Side-chain choices in a minibinder against mini-circle protein

The site on mini-circle protein posed an awkward chemical problem. Much of it consisted of loops, where aspartates and arginines lay among serines, prolines and a glycine. Such a surface interacts well with water, and a binder has to compensate for the water it displaces.

The target sequence was: MTTWTAPEAQRVDEPTTGDERAMLQGWLDWHRQTLLSKCAGLTAEQLKVASAEPSNLTLLGLVRHMTEVERSWFRQRAAAQDVPDLYSSPDNPDGDFDDVAQADAEADLAAFRAELELADAAAAGLSLDSEFTGRRSQISVRWVYLHMIEEYARHNGHADLIRERIDGATGD

The starting design, a 76-residue minibinder, was: SKLTPKELLKFARENGYNKHKYGKEAIEIIEKALNDSDLSKKEREELLKKAVKYLAFQDKFDGEPSLIIQEFGLYQ

Predicted structure:
């Protein structure tokens, strides 16, 4: 019986040149795959370990969180798609992390990869200067890329420490 | 908390919550708390707590610090 393990990441180096959209996309893609690289080779049980107490952060929870953040910013907000939330709600605001014990890790990793494709498709028809209404101000698609890069960079720092505590693996 | 339904409604509208899914739902809840004369004081307070949860979730959804906590100090 072969135990499922998380697939390898497919990282491409962050671009150092190119136009603005190529730079934003490449930096976002690097960070997307960095999160996947921190999951790679681990079992479903390992992905659910909260190894940095007192934090309840887990690698699977970070994947679930970033899946929902991708859906929220690119699809629901920027592209105005009417698609449902996945893991969190007003009555369960931390469902992305709190429900990992009952989650299907293989399915959640697949959903993340699928969401990346759907997010890119949603953004492809939008200029970086396109704006949508935020709560207090207009928000540009350019801002969304910058925000997503920031969000991933913060959580990838969390993932580095979580992974190291699970099996000693280090590196960005 | 001493936050009234009128104050919370004004806050939500002035900060753009009426433009988004969970903000709209919060506003409907606040309007019920404001307009339904048959509610007990406790029922009105429970509706306001629910509305605050929706406003806070809208802030999390938008990737912003919770404005309701910042402005009024708390509603958990």
């Amino acid at each position: 019986m072969t135990t499922w393990t998380a697939p390898e990441a497919q990282r491409v180096d962050e671009p150092t040149t190119g136009d603005e959209r190529a730079m934003l996309q490449g930096w976002l893609d690097w960070h997307r795959q960095t999160l996947l690289s921190k999951c790679a080779g681990l079992t479903a049980e390992q992905l659910k370990v909260a190894s940095a107490e007192p934090s309840n952060l887990t690698l699977l929870g970070l994947v679930r969180h970033m899946t929902e953040v991708e859906r929220s910013w690119f699809r629901q907000r920027a592209a105005a798609q009417d698609v449902p939330d996945l893991y969190s709600s007003p009555d369960n605001p931390d469902g992305d992390f709190d429900d990992v014990a009952q989650a299907d890790a293989e399915a959640d990793l697949a959903a993340f990869r699928a969401e990346l494709e759907l997010a890119d498709a949603a953004a492809a028809g939008l200029s970086l200067d396109s704006e949508f209404t935020g709560r207090r101000s207009q928000i540009s698609v350019r801002w969304v890329y910058l925000h997503m890069i920031e969000e991933y960079a913060r959580h990838n720092g969390h993932a580095d420490l979580i992974r190291e505590r699970i099996d000693g693996a280090t590196g960005d | 908390s001493k936050l009234t339904p009128k104050e919370l409604l004004k806050f939500a509208r002035e900060n753009g919550y009426n433009k988004h899914k969970y903000g709209k739902e919060a506003i409907e809840i606040i309007e019920k708390a404001l307009n339904d004369s048959d509610l007990s004081k406790k029922e009105r307070e429970e509706l306001l707590k629910k509305a605050v949860k929706y406003l806070a979730f809208q802030d999390k959804f938008d990737g912003e610090p919770s404005l309701i906590i910042q402005e009024f100090g708390l509603y958990q």

All structures and binding outcomes here were computational estimates, and none was measured. Each variant was built on the best design so far, called the template, and compared with it. Every mutation was in the binder, and every contact partner named belongs to the target.

The first variant changed histidine 20 to asparagine and tyrosine 54 to isoleucine. His20, in a loop, had rested against the target's Gly134, and Tyr54, in helix 3, against Pro90. Predicted binding was reduced. No reliable bound structure emerged, so the loss of two rings' packing surface was only a possible explanation.

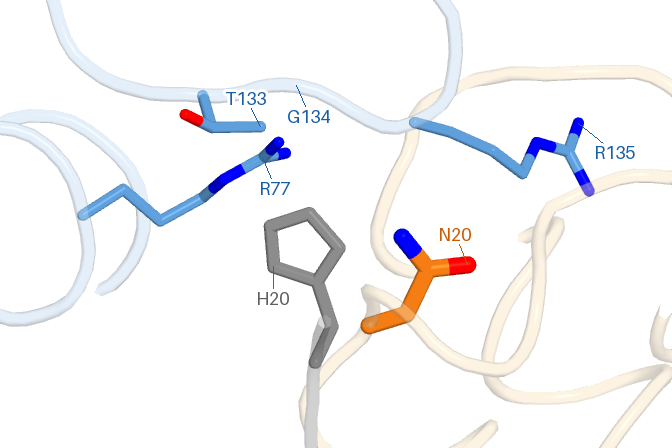
Histidine 20 to asparagine near target Gly134 and Arg135, with the old side chain gray, the new one orange and target residues blue. These views use one predicted model apiece and draw its polar contacts as dashes; the text goes by what most predictions agree on, which may be fewer bonds.

Next came glycine 16 to aspartate with phenylalanine 57 to histidine. The loop residue Gly16 had grazed Arg135, while Phe57 in helix 3 had covered Ser88, Ser89, Pro90 and Pro93. The pair reduced predicted binding and left the binder's placement uncertain. A smaller, more polar ring may have suited the prolines less well, though the aspartate could also have contributed.

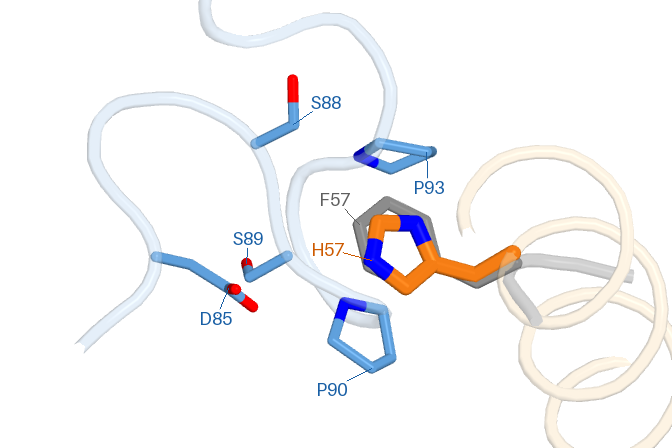
Phenylalanine 57 to histidine beside target Ser88, Ser89, Pro90 and Pro93.

The third variant combined tyrosine 22 to histidine, phenylalanine 57 to methionine and leucine 67 to glutamine. Tyr22 in helix 2 had hydrogen-bonded to Asp85 and shared Pro90 with Phe57, and Leu67 in helix 4 had touched Arg135. Predicted binding was reduced, with no dependable model of the complex. Replacing two large aromatic side chains plausibly loosened the fit around Pro90.

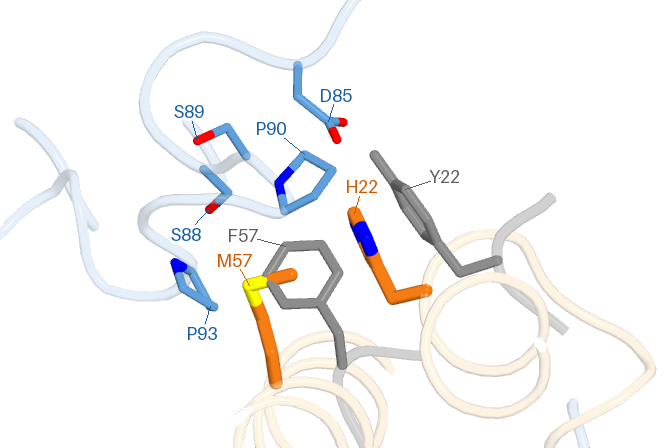
Phenylalanine 57 to methionine and tyrosine 22 to histidine near target Asp85, Pro90 and Pro93.

Isoleucine 30 to alanine was paired with phenylalanine 61 to glutamine. Ile30 in helix 2 had no lasting target contact. Phe61 in helix 3 had lain against Ser72, Gln76 and Arg77, its backbone hydrogen-bonded to Ser72. Predicted binding improved, and both mutations entered the template. The Gln61 backbone bonded to Arg77, and Ala30 stayed off the interface. Elsewhere, binder Lys19 left Thr133 and binder Glu64 lost its salt bridge to Arg135. Glutamine may have suited these polar surroundings better, but its effect was not isolated.

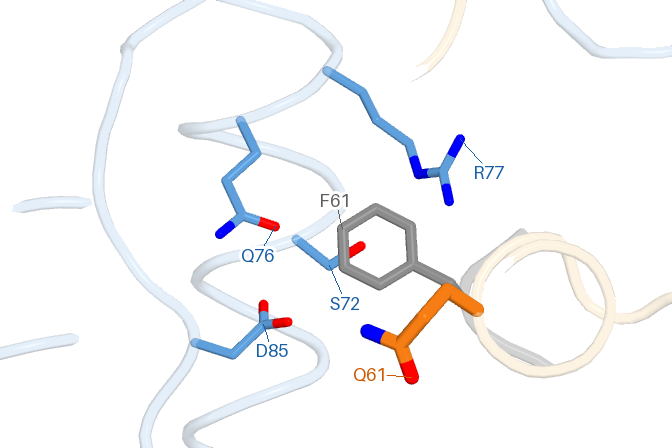
Phenylalanine 61 to glutamine near target Ser72, Gln76 and Arg77.

The following variant carried tyrosine 54 to histidine, glutamate 64 to leucine and isoleucine 69 to leucine. Tyr54 had touched Pro90, the loop residue Glu64 had by now paired with Arg136, and Ile69 in helix 4 had no steady partner. Together they improved predicted binding, and all three were kept. His54 still met Pro90, Leu64 leaned on Arg135, and Leu69 remained without a partner, while binder Asn15 lost a backbone hydrogen bond to Arg135. Nonpolar contact with an arginine can be worth more than an exposed salt bridge, which might explain the gain.

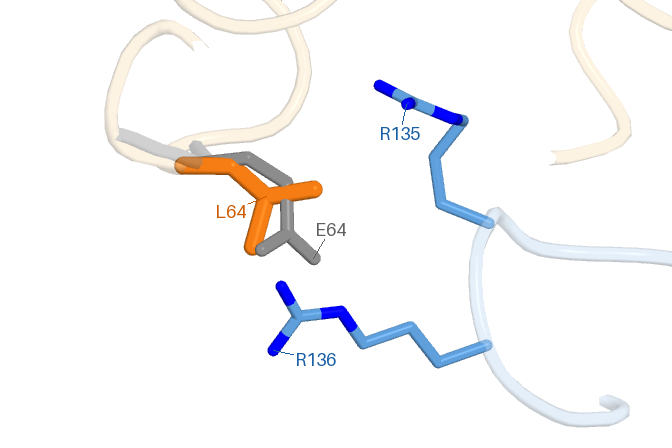
Glutamate 64 to leucine beside target Arg135 and Arg136.

Tyrosine 17 to phenylalanine, phenylalanine 57 to histidine and aspartate 62 to proline were then tried together. Tyr17, in a loop, had hydrogen-bonded to Arg135, Phe57 had covered the target's serine-proline loop, and Asp62 in helix 3 had formed salt bridges with Arg77 and Arg135. Predicted binding was sharply reduced, and no trustworthy complex resulted. Proline removed a charge and may have distorted the helix, although any of the three could have mattered.

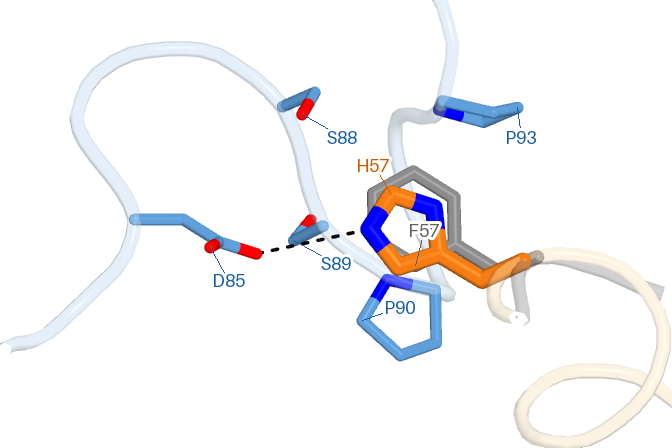
Phenylalanine 57 to histidine among target Asp85, Ser88, Ser89, Pro90 and Pro93.

Another variant changed phenylalanine 57 to isoleucine and leucine 67 to isoleucine. Phe57 had lain along the serine-proline loop, whereas Leu67 had only brushed Arg135 and Arg136. A large reduction in predicted binding followed, and the binder could not be placed reliably. Since Leu67 made so little contact, losing the flat ring at 57 was the likelier cause.

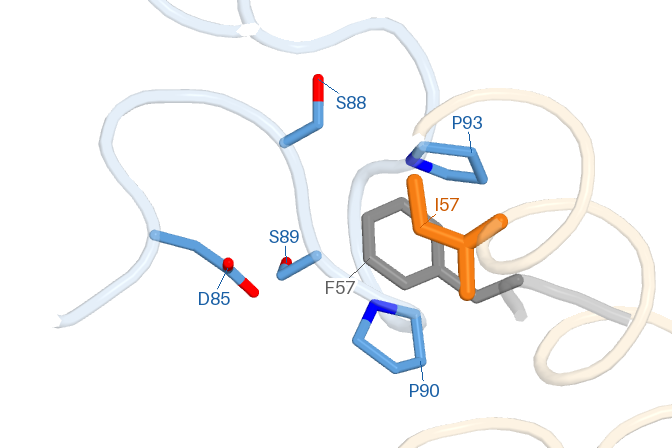
Phenylalanine 57 to isoleucine beside target Ser88, Ser89, Pro90 and Pro93.

Aspartate 62 to threonine was tested alone, replacing the carboxylate that had paired with Arg77 and Arg135. This greatly reduced predicted binding. Thr62 sat against Trp73 and Arg77, with backbone hydrogen bonds to Trp73 and His147. Binder Asn15, Lys19 and Gln58 gained contacts, but Tyr17 lost its hydrogen bond and His20 its packing. The negative charge had probably helped hold the binder in register.

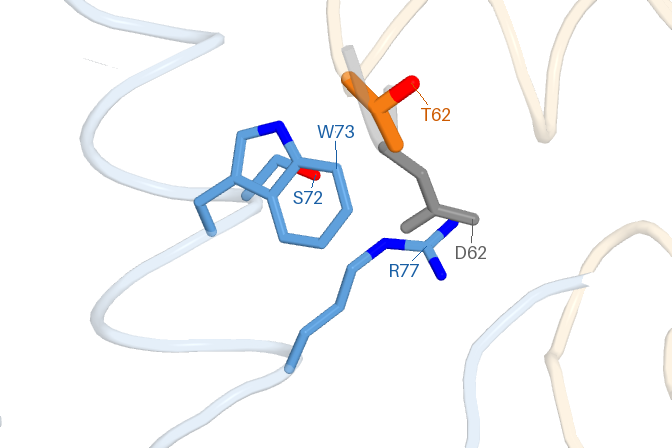
Aspartate 62 to threonine near target Ser72, Trp73 and Arg77, with the old binder superimposed on the new pose.

Histidine 20 to valine was also a single mutation, at a residue that had touched Gly134 and Arg135. Predicted binding improved, and Val20 joined the template. It kept both contacts, while the binder's Asn15 backbone bonded to Arg135 again, Lys19 returned to Thr133 and Leu64 reached Arg136. Tyr17 lost its hydrogen bond to Arg135, and Asp62 let go of that arginine. A compact nonpolar side chain apparently let the facing loops settle together more favorably.

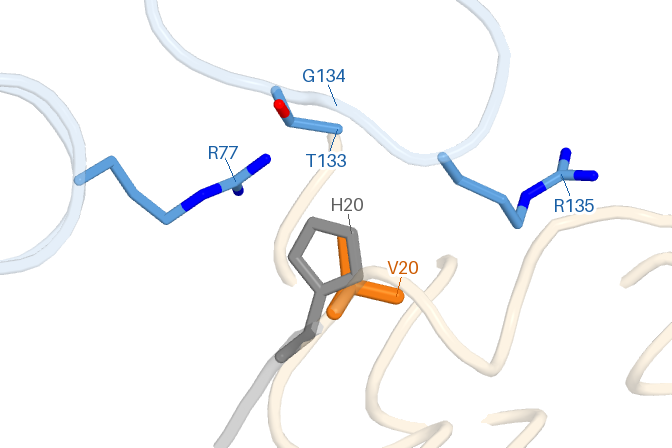
Histidine 20 to valine near target Thr133, Gly134 and Arg135.

Asparagine 15 to tyrosine came with histidine 54 to valine and leucine 67 to tryptophan. Asn15 in helix 1 had bonded to Arg135 through its backbone, His54 had met Pro90, and Leu67 had skimmed Arg135. The result was reduced predicted binding. All three contacts survived, and only Leu64's packing against Arg136 disappeared, so the contacts explained little.

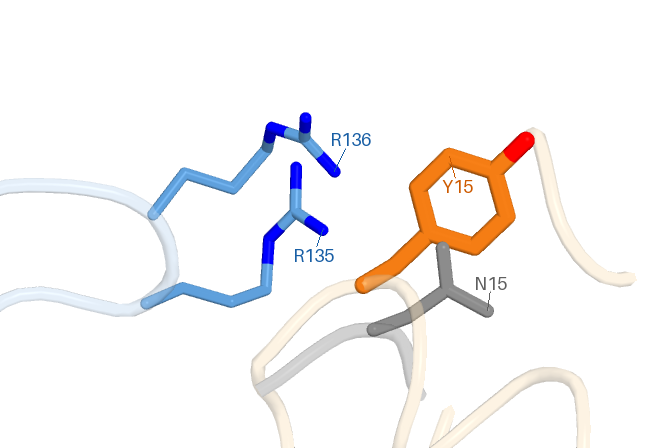
Asparagine 15 to tyrosine beside target Arg135 and Arg136.

The next set was glycine 16 to asparagine, phenylalanine 57 to tyrosine and glycine 73 to arginine. Gly16 had scarcely reached Arg135, Phe57 had covered the serine-proline loop, and the binder's loop residue Gly73 had no stable contact. Predicted binding was essentially unchanged, so the template stayed. Tyr57 preserved the packing and added hydrogen bonds to Ser88 and Ser89, Asn16 touched Arg135, and Arg73 found no partner. A six-membered aromatic ring seemed sufficient, with no evident net gain from the added bonds.

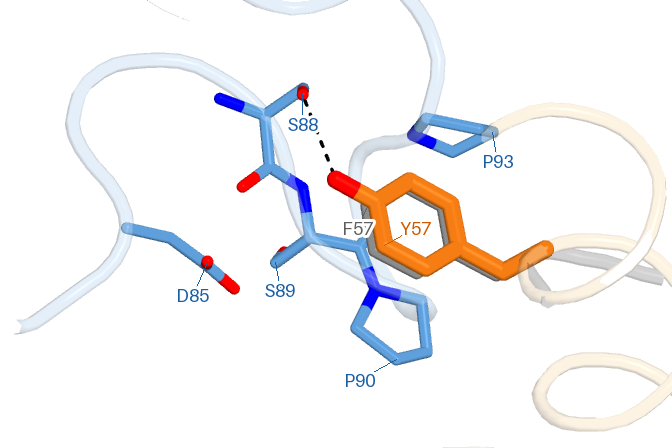
Phenylalanine 57 to tyrosine beside target Ser88, Ser89, Pro90 and Pro93.

Within helix 3, lysine 53 to valine, histidine 54 to asparagine and phenylalanine 57 to aspartate were combined. Lys53 had formed a salt bridge with Asp91, and both rings had contacted Pro90. Predicted binding was severely reduced, with no credible bound arrangement. Removing a positive charge and adding a negative one beside an acidic target loop probably compounded the lost packing.

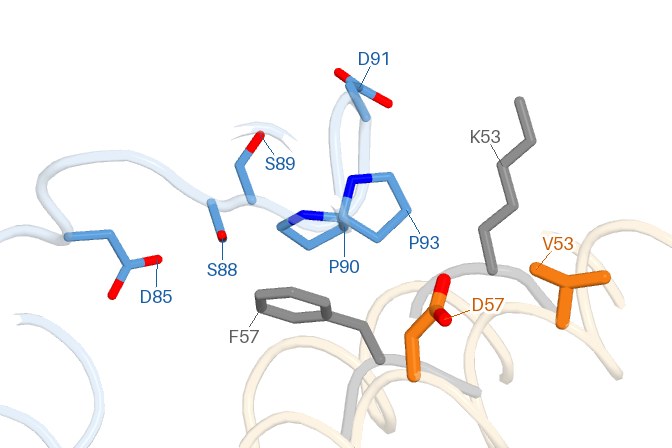
Phenylalanine 57 to aspartate and lysine 53 to valine near target Pro90, Asp91 and Pro93.

A further variant introduced asparagine 15 to glutamate, aspartate 59 to tryptophan and leucine 64 to tyrosine. The Asn15 backbone and the charge of Asp59 in helix 3 had both engaged Arg135, and Leu64 had rested on Arg136. These mutations reduced predicted binding. Glu15 and Asp62 gained salt bridges to Arg135 and Trp59 lay against it, but Tyr64 hardly reached either neighboring arginine, and binder Lys60 lost its packing with Pro93. The bulkier rings may have fitted too poorly for the new charge pairs to compensate.

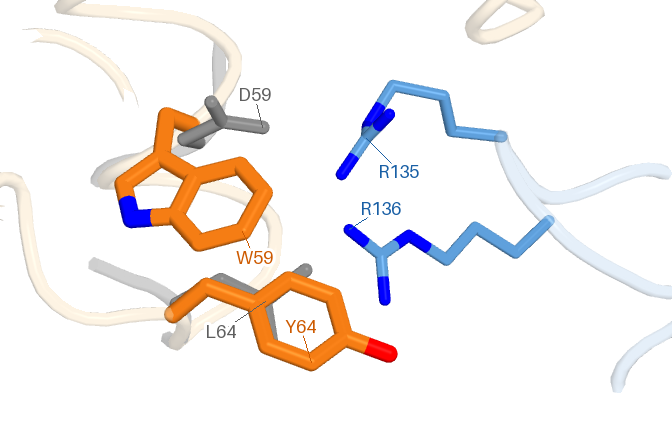
Leucine 64 to tyrosine and aspartate 59 to tryptophan near target Arg135 and Arg136.

Tyrosine 17 to phenylalanine was then joined by lysine 19 to arginine and aspartate 62 to alanine. The loop residues Tyr17 and Lys19 had touched Arg135 and Thr133 respectively, and Asp62 had paired with Arg77. Predicted binding was reduced. Phe17 and Arg19 retained their packing, Arg19 added a hydrogen bond to the Arg135 backbone, and Ala62 touched Trp73. The missing salt bridge was the likeliest cause, consistent with the threonine variant.

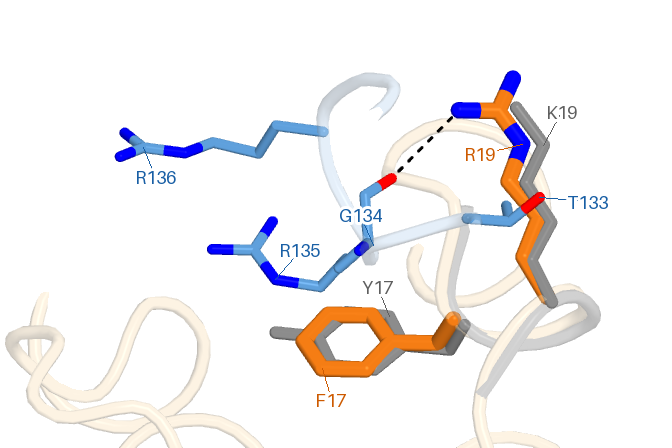
Lysine 19 to arginine and tyrosine 17 to phenylalanine near target Thr133, Gly134 and Arg135.

Valine 20 to aspartate altered only the side chain lying against Gly134 and Arg135. Predicted binding was greatly reduced. Asp20 made only glancing contact with Arg135, and Lys19 left Thr133, although binder Tyr17, Gln61 and Asp62 regained polar contacts. Despite the nearby arginine, this position appeared to need close packing, and a carboxylate is costly to strip of water.

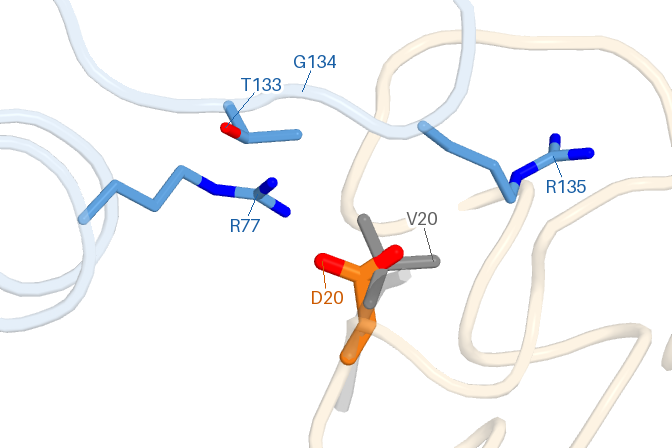
Valine 20 to aspartate near target Thr133, Gly134 and Arg135.

Glycine 16 to tyrosine was paired with leucine 64 to tryptophan. Gly16 had lain at the edge of Arg135, and Leu64 against Arg136. The pair strongly reduced predicted binding. Both new rings contacted Arg135, while binder Asn15 and Val20 lost their hold on it, suggesting that the large side chains crowded out more useful interactions.

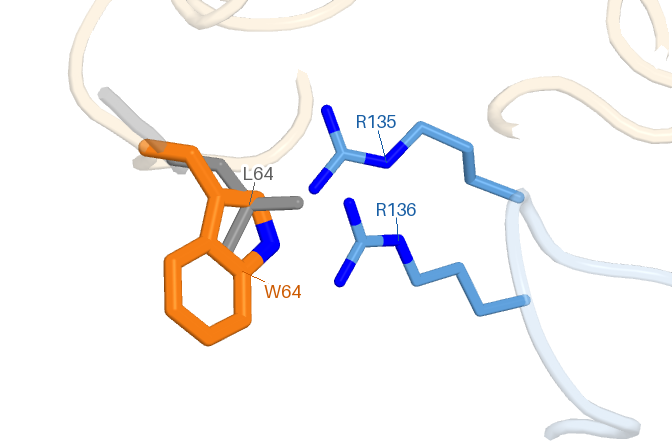
Leucine 64 to tryptophan beside target Arg135 and Arg136.

The best design overall was therefore the template carrying Val20, Ala30, His54, Gln61, Leu64 and Leu69. Its predicted binding was greatly improved over the start, and its interface was modelled with confidence.

Its sequence was: SKLTPKELLKFARENGYNKVKYGKEAIEIAEKALNDSDLSKKEREELLKKAVKHLAFQDKQDGLPSLILQEFGLYQ

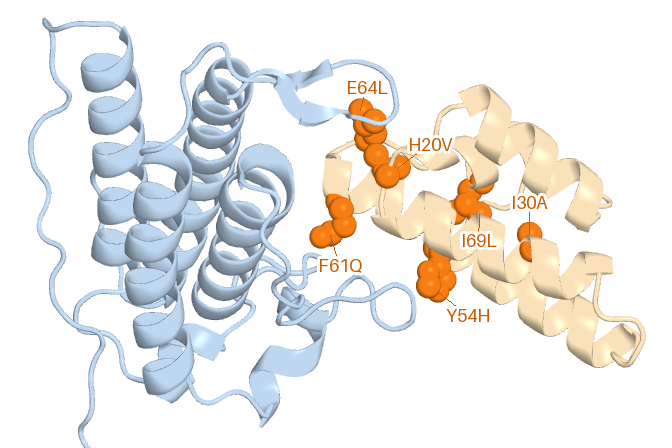
The whole final complex, with the target pale blue, the binder pale orange and side chains that differ from the start as orange spheres.

Along the target's acidic serine-proline loop, the predictions favored phenylalanine or tyrosine at binder position 57, with Tyr22 and His54 also meeting Pro90. Polar contacts surrounded this packing: Tyr22 with Asp85, Lys53 with Asp91 and Lys60 with Asp94. On the target's basic side, they favored aspartate at binder position 62 facing Arg77, and a compact nonpolar residue at 20 against Gly134 and Arg135, the two preferences supported by single mutations. The best design also held Arg135 with Asn15, Tyr17 and Asp59, and Arg136 with Leu64, though their separate contributions remained uncertain. The predictions argued against removing the charge at 62 or placing aspartate at 20 and, on the evidence of combined mutations, against giving up the six-membered ring at 57 or crowding the target's arginines with bulky aromatics at 16, 59 and 64.